# Shaping a nanobody against a bacterial DUF4258 protein

A tryptophan, the only one in the target's sequence, sits in a loop at the site this nanobody faces. The target is a bacterial DUF4258 domain-containing protein. All structures and binding effects described here are computed, and none has been measured.

Target sequence: MKNYQHFHEKIIELAKKHILYTPHAIRQMNSEKRMITTNDVEKVISGGRIIEDYPDDKRGHSCLMHAEINERHIHIVCAPKDNYVAIITAYVPDKEIWSNNFNTRIKK

Starting nanobody: QVQLQESGGGLVQAGDSLRLSCTTSGSIDDDYAMGWFRQAPGEEREFGASINWLDNTYYADSVKGRFTISRDNAKNTVYLQMNSLKAEDTAVYYCAAGQGYRLTRPSQYRYWGQGTQVTVSS

Predicted starting complex, target first:
Amino acid sequence: MKNYQHFHEKIIELAKKHILYTPHAIRQMNSEKRMITTNDVEKVISGGRIIEDYPDDKRGHSCLMHAEINERHIHIVCAPKDNYVAIITAYVPDKEIWSNNFNTRIKK
Amino acid sequence: QVQLQESGGGLVQAGDSLRLSCTTSGSIDDDYAMGWFRQAPGEEREFGASINWLDNTYYADSVKGRFTISRDNAKNTVYLQMNSLKAEDTAVYYCAAGQGYRLTRPSQYRYWGQGTQVTVSS
Repeated sequence: MKNYQHFHEKIIELAKKHILYTPHAIRQMNSEKRMITTNDVEKVISGGRIIEDYPDDKRGHSCLMHAEINERHIHIVCAPKDNYVAIITAYVPDKEIWSNNFNTRIKK
Repeated sequence: QVQLQESGGGLVQAGDSLRLSCTTSGSIDDDYAMGWFRQAPGEEREFGASINWLDNTYYADSVKGRFTISRDNAKNTVYLQMNSLKAEDTAVYYCAAGQGYRLTRPSQYRYWGQGTQVTVSS
């Protein structure tokens, strides 16, 4: 059973140095339906939780994080690198897909 | 609502190739992934392959190296190229869509097609 605490702490410490955004993540964040700011992303990293883990992903070890920021829910996918955290994507979780806590998916 | 329509199923012999197509009723949001699942009679739906908006692909071990998922955004279509087909590949194949980055389980997918039958004779 994986312990996310150490991985999350690594992400927090690296985010203090640098956070870099992929061009795709910036386009998603700036879309009218999302309007996710870099400050929102920083709050998800520092105060959120890891809800899915992708240890062998093609972009390296990455994860999905969730937090509620200003009464809305934000998901980000990020990967810690040597000297920075890469933000791969950010989106507003769909209420028809995610449970009320937005940490787990609705079972069908 | 997103509607998905599979096509390209049929009866083939072991060793043959077959390409499945899945068309959507419009553009999928840039935070959705598409997947192919299969279901033999009396069994649960089994993950086959998925592709996300960054073109990252994931495969079940049972099909890795034989199946290839791809998409053509201009045609709103996702493909499953199936090579070196075996009798155990016989199933109804379903196209699916869900929100997320790496979707490999049926519970992660919200929208489902009606399925297309693939039968591989020995």

Numbering runs sequentially along each chain and follows no antibody scheme. The binder meets the target through three loops, CDR1, CDR2 and CDR3. Each step is made on, and compared with, the best design so far, called the current lead.

## Step 1: D30E

Binder Asp30, in CDR1, forms a salt bridge with target Arg34 and a backbone hydrogen bond to target Gln28. What does a longer acid do?

Result: The change is predicted to weaken binding. Glu30 reaches target His24, Arg27 and Gln28 but leaves Arg34, suggesting that its new salt bridge with Arg27 is a poor trade.

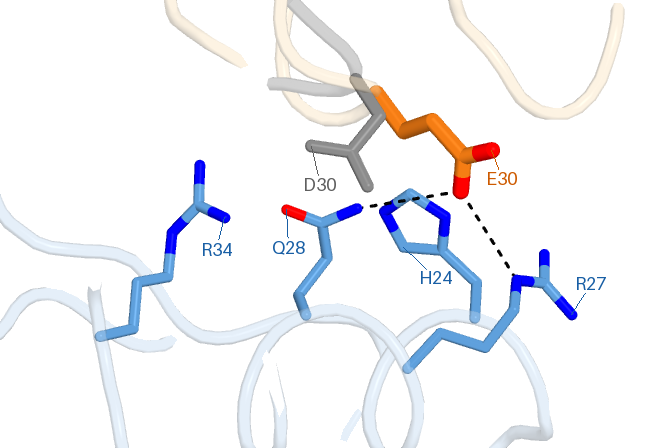
D30E, with the old side chain in gray, the new in orange, and target His24, Arg27, Gln28 and Arg34 in blue. Dashes in these pictures mark polar contacts in a single prediction; a bond that most other predictions lack is treated as absent in the text.

## Step 2: D30T/T57S/Q108N

Binder Asp30 pairs with target Arg34, Thr57 in CDR2 hydrogen-bonds to target Lys58, and Gln108 in CDR3 contacts target Glu52 and Arg105. How do small, neutral polar replacements fare?

Result: They come out far behind in the prediction. The binder cannot be placed reliably, and no single change can be blamed.

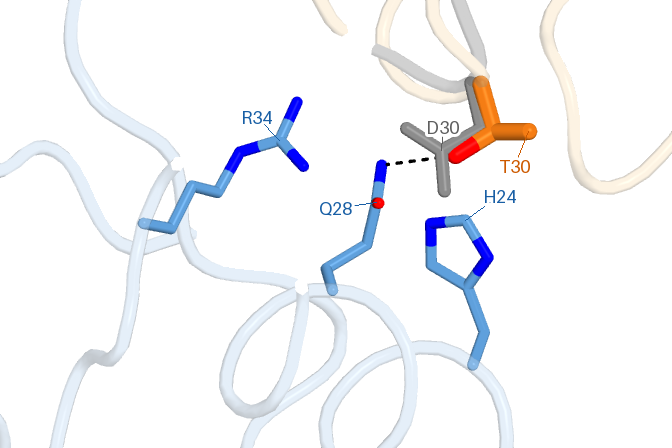
D30T beside target His24, Gln28 and Arg34.

## Step 3: D29W

Binder Asp29, in CDR1, makes a salt bridge with target Lys33. What happens with tryptophan there?

Result: The change is predicted to be harmless, but is not kept. Trp29 finds no lasting partner, so the salt bridge seems dispensable.

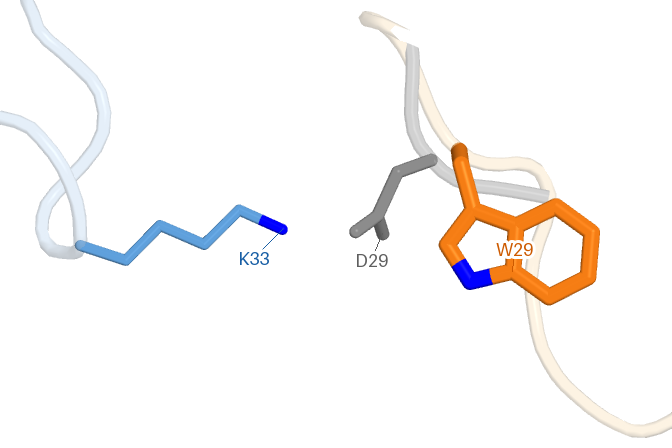
D29W beside target Lys33.

## Step 4: S107T

Binder Ser107, in CDR3, only grazes target Arg105 and Ile106. Does an added methyl group matter?

Result: It is computed to be neutral, and the current lead stays. Thr107 just brushes target Arg105, probably too lightly to matter.

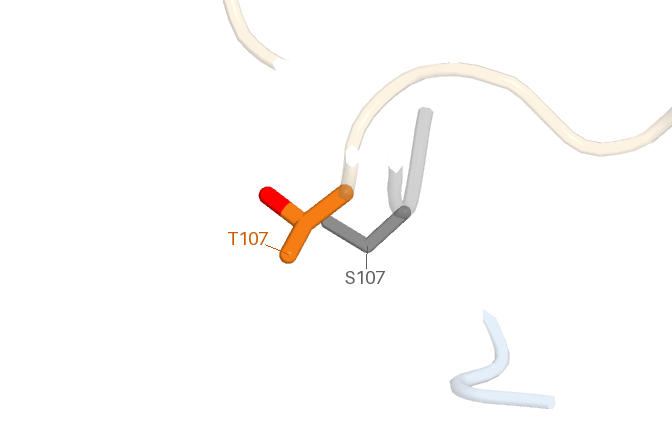
S107T, with no target residue near enough to draw.

## Step 5: Y101H

Binder Tyr101, in CDR3, rests against target Tyr54, Asp57, Val77 and Ile88 and hydrogen-bonds to that aspartate. How does histidine compare?

Result: The variant is a poorer predicted binder. His101 keeps the hydrogen bond but no longer reaches target Ile88. The smaller, more polar ring probably covers this hydrophobic patch less well.

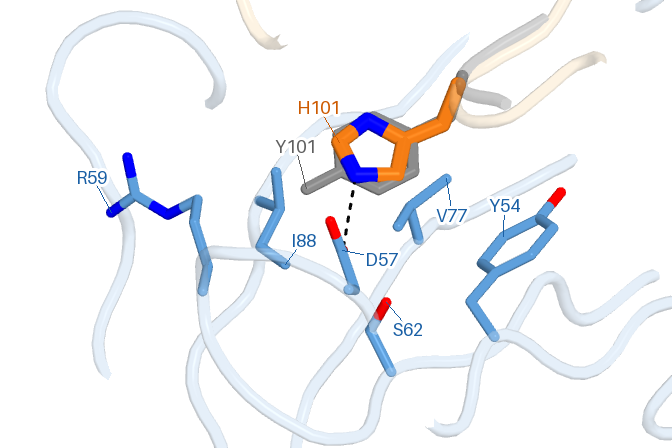
Y101H among target Tyr54, Asp57, Arg59, Ser62, Val77 and Ile88.

## Step 6: D29N/D31E/S107M

Binder Asp31, in CDR1, pairs with target Arg34 and lies against target Tyr91. Binder Asp29 pairs with target Lys33, while binder Ser107 skims the surface. What follows from changing all three?

Result: The combination is computed to be unfavorable. Asn29 loses its partner, Glu31 keeps its salt bridge, and Met107 meets target Lys107. The binder shifts, losing the salt bridge from its Asp30 and hydrogen bonds from its Tyr58 and Gln99, which may explain the cost.

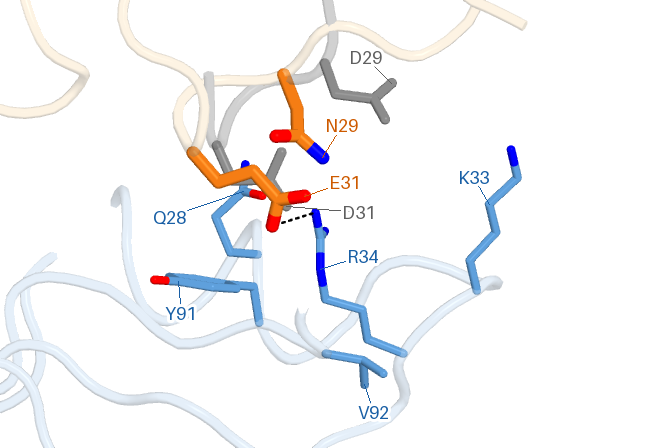
D31E and D29N near target Gln28, Lys33, Arg34, Tyr91 and Val92.

## Step 7: D31W/Q99I/R102M

In CDR3, binder Gln99 hydrogen-bonds to target Trp98 and the backbone of target Val92 and Asp94, while binder Arg102 leans on target Tyr54. What if both turn hydrophobic, along with Asp31, a partner of target Arg34?

Result: Binding is predicted to weaken greatly, and no dependable pose emerges. Lost polar bonds are a plausible cause, though the changes cannot be separated.

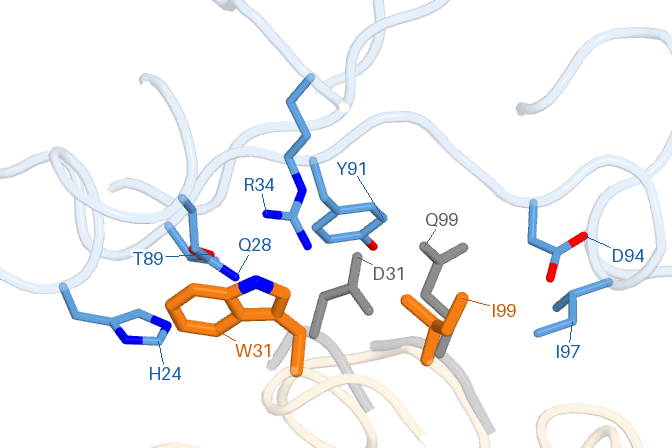
Q99I and D31W overlaid on the earlier pose, with target His24, Gln28, Arg34, Thr89, Tyr91, Asp94 and Ile97.

## Step 8: D31Y

What if only binder Asp31, next to target Arg34 and Tyr91, becomes aromatic?

Result: This alone is predicted to be very harmful, leaving the binder's placement uncertain. Tyrosine removes the charge and adds bulk, and either could disrupt the fit beside the arginine.

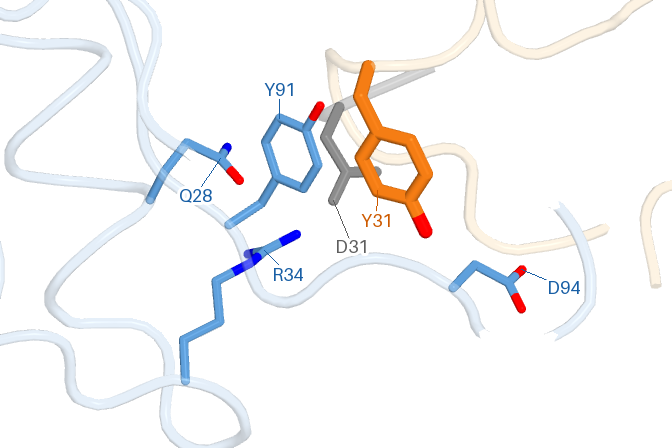
D31Y near target Gln28, Arg34, Tyr91 and Asp94.

## Step 9: R102I

Binder Arg102 lies against target Tyr54 without forming a salt bridge. How does a branched hydrophobic residue do there?

Result: It comes out ahead in the prediction, and R102I joins the current lead. Ile102 contacts target Tyr54 and Asp57, although binder Tyr58 loses its hydrogen bond to the latter. A compact nonpolar side chain may suit the tyrosine ring better than a flexible, charged one.

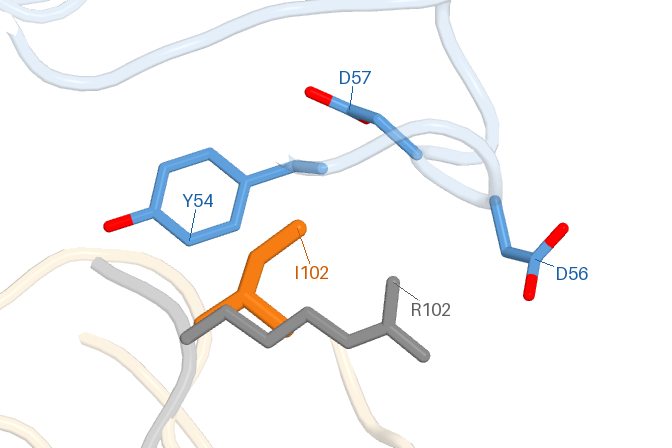
R102I beside target Tyr54, Asp56 and Asp57.

## Step 10: Q108G

Binder Gln108 now rests on target Arg105 and bonds to it through the backbone. What does removing the side chain do?

Result: Removal is predicted to be harmful. Gly108 merely grazes target Ile97 and Arg105, and binder Asp30 loses its bonds. Gains elsewhere, including a salt bridge from binder Arg110 to target Asp94, apparently fall short of compensating.

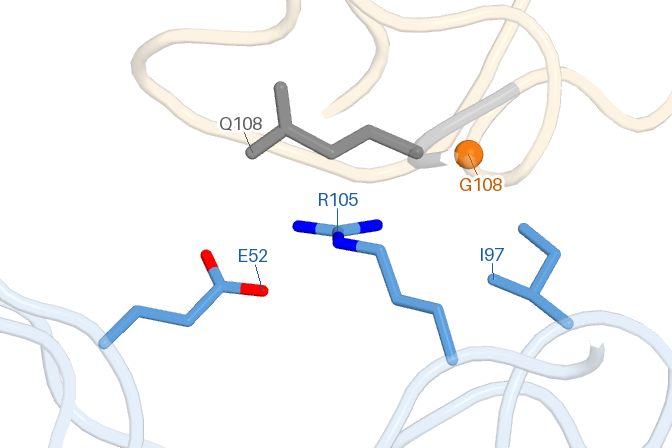
Q108G near target Glu52, Ile97 and Arg105.

## Step 11: Q108Y

And if that same glutamine, beside target Arg105, grows into tyrosine?

Result: This is a much poorer predicted binder, with no trustworthy pose. The ring may crowd the site, but there are no contacts to confirm this.

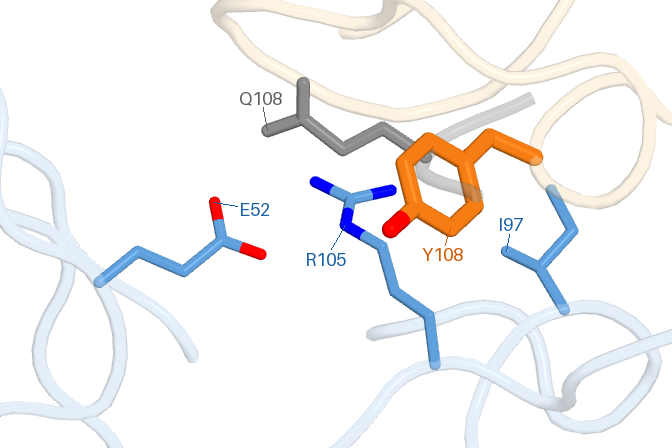
Q108Y near target Glu52, Ile97 and Arg105.

## Step 12: Q99I/Y101E/R110Y

In the binder's CDR3, Gln99 bonds to the target's Trp98 loop, Tyr101 bonds to target Asp57, and Arg110 touches target Glu96 and Ile97. How does replacing all three turn out?

Result: It is computed to be strongly unfavorable, and the complex is poorly defined. An acid facing target Asp57 may be repelled, although any of the changes could contribute.

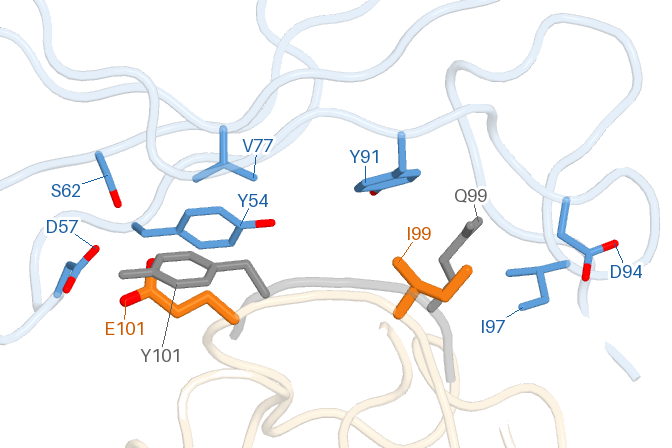
Q99I and Y101E overlaid on the earlier pose, with target Tyr54, Asp57, Ser62, Val77, Tyr91, Asp94 and Ile97.

## Step 13: Q99F

Besides its hydrogen bonds, binder Gln99 presses against target Tyr91 and Ile97. What does phenylalanine do here?

Result: The prediction is about level, so glutamine stays. Phe99 retains that packing and a backbone bond to target Arg105, but gives up the side-chain hydrogen bonds. Ring packing, or new bonds from binder Asp31 to target His24 and Thr89, may offset the loss.

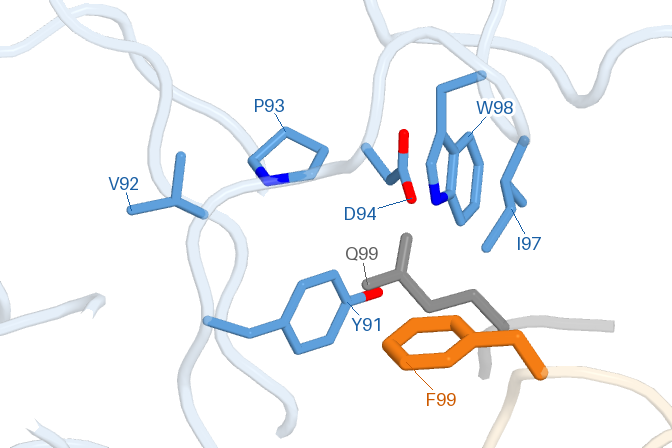
Q99F among target Tyr91, Val92, Pro93, Asp94, Ile97 and Trp98.

## Step 14: W53Y

Binder Trp53, in CDR2, sits against target His24 in a helix and Thr89 in a strand. How does tyrosine compare?

Result: Tyrosine comes out behind in the prediction. It touches the same residues, and binder Tyr111 gains a hydrogen bond to target Glu96, so the contacts do not explain the drop.

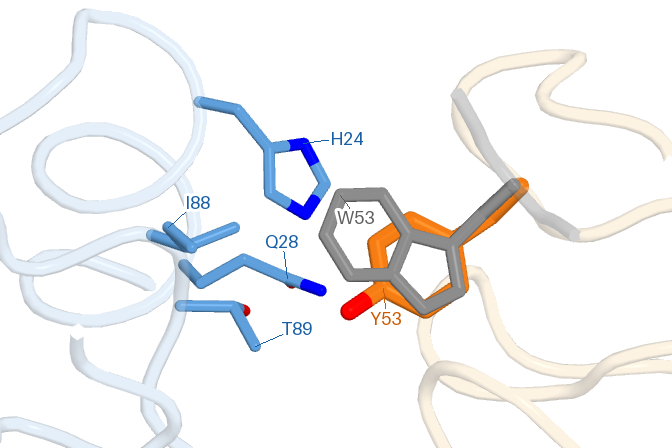
W53Y beside target His24, Gln28, Ile88 and Thr89.

## Step 15: D30E/D31V/G100Q

Binder Asp30 and Asp31 both pair with target Arg34, while Gly100 in CDR3 lightly meets target Tyr91 and Arg105. What is the effect of changing them together?

Result: The set is predicted to weaken binding sharply, and no clear arrangement is found. D30E was already unfavorable alone; losing the neighboring acid or crowding the glycine's space may add to that.

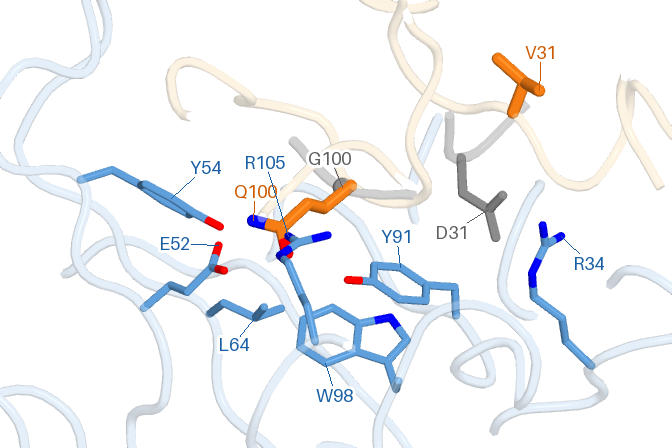
G100Q and D31V overlaid on the earlier pose, with target Arg34, Glu52, Tyr54, Leu64, Tyr91, Trp98 and Arg105.

## Step 16: L103S

Binder Leu103, in CDR3, makes only glancing contact with target Arg105. What happens with serine?

Result: The change is computed to be highly unfavorable, with no settled pose. So slight a contact hardly explains this; the leucine may instead support the shape of CDR3.

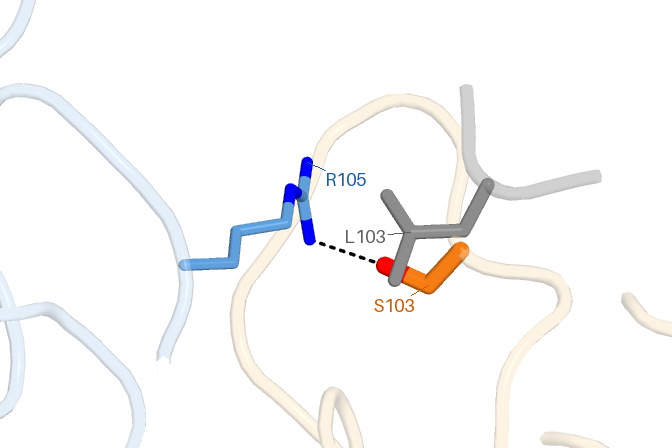
L103S beside target Arg105.

## Step 17: W53F

Binder Trp53 still lies against target His24 and Thr89. How does phenylalanine compare?

Result: The variant is a better predicted binder, and W53F is carried forward. Phe53 keeps both contacts. Binder Asp31 gains hydrogen bonds to the same target residues, while binder Asp30 and Gln99 each give up a bond. A smaller ring without tyrosine's hydroxyl may let CDR1 settle closer.

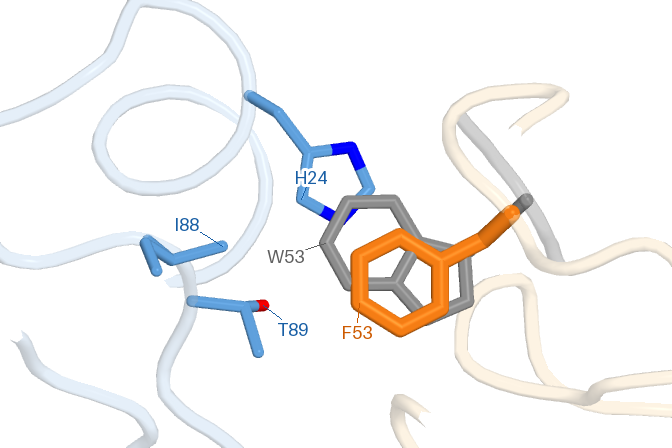
W53F beside target His24, Ile88 and Thr89.

## Step 18: Q108G

Binder Gln108 still contacts target Arg105. What does glycine do now that the binder carries Phe53?

Result: Again it is predicted to be harmful. Gly108 scarcely reaches target Ile97 and Arg105, and binder Gln99 and Tyr111 come off that isoleucine. The lost packing probably outweighs the bonds gained elsewhere.

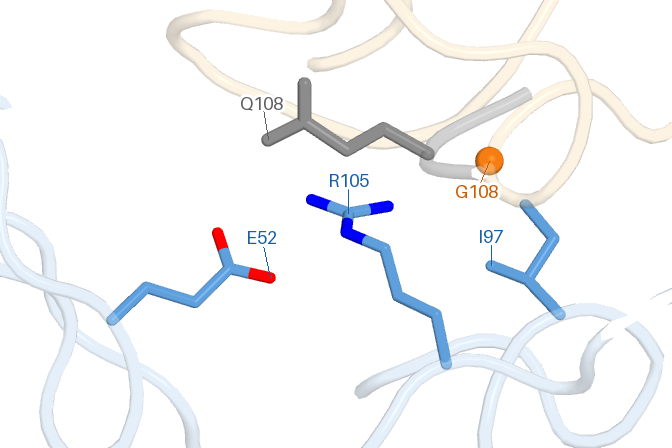
Q108G with target Glu52, Ile97 and Arg105.

## Step 19: Y32W/P106R/Q108G

Binder Tyr32, in CDR1, hydrogen-bonds to target Asp94 and touches target Ile97. In CDR3, Pro106 has no stable target contact, and Gln108 meets target Arg105. How do these changes fare together?

Result: They are predicted to strengthen binding, and all are kept. Trp32 lies against target Asp94 and Ile97, Arg106 brushes target Lys108, and Gly108 makes little contact. Binder Leu54 moves from target His24 to Arg59. Since Q108G alone was unfavorable, one or both companions probably compensate, perhaps through broader ring packing or a reshaped CDR3.

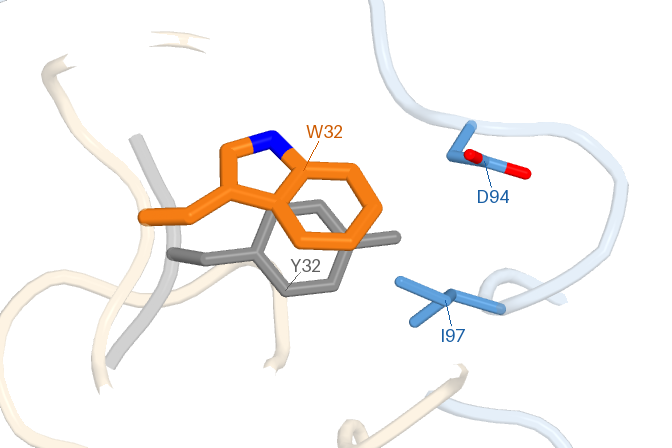
Y32W beside target Asp94 and Ile97.

## The resulting design

The best design carries Y32W/W53F/R102I/P106R/Q108G and comes out far ahead of the start in the prediction, with a confidently modelled interface.

Final sequence: QVQLQESGGGLVQAGDSLRLSCTTSGSIDDDWAMGWFRQAPGEEREFGASINFLDNTYYADSVKGRFTISRDNAKNTVYLQMNSLKAEDTAVYYCAAGQGYILTRRSGYRYWGQGTQVTVSS

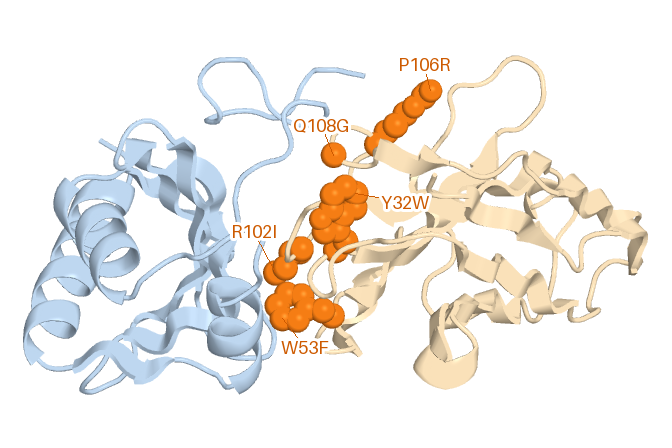
The whole final complex, with the target in pale blue, the binder in pale orange, and side chains that differ from the start as orange spheres.

## What this target wants

The predictions favor a small acid at binder position 31, facing target Arg34, and phenylalanine over tryptophan or tyrosine at 53, against target His24 and Thr89. In CDR3, they favor tyrosine at 101 to reach target Val77 and Ile88 while bonding to Asp57, isoleucine at 102 against target Tyr54, and leucine at 103.

Binder Trp32, Gln99 and Arg110 engage the target's Trp98 loop. Position 99 also tolerates phenylalanine, while tryptophan at 32 is supported only as part of a combination. Positions 29 and 107 appear more forgiving.

The predictions argue against lengthening binder Asp30, putting tyrosine at 31 or 108, shrinking the ring at 101, placing serine at 103, or introducing glycine at 108 on its own.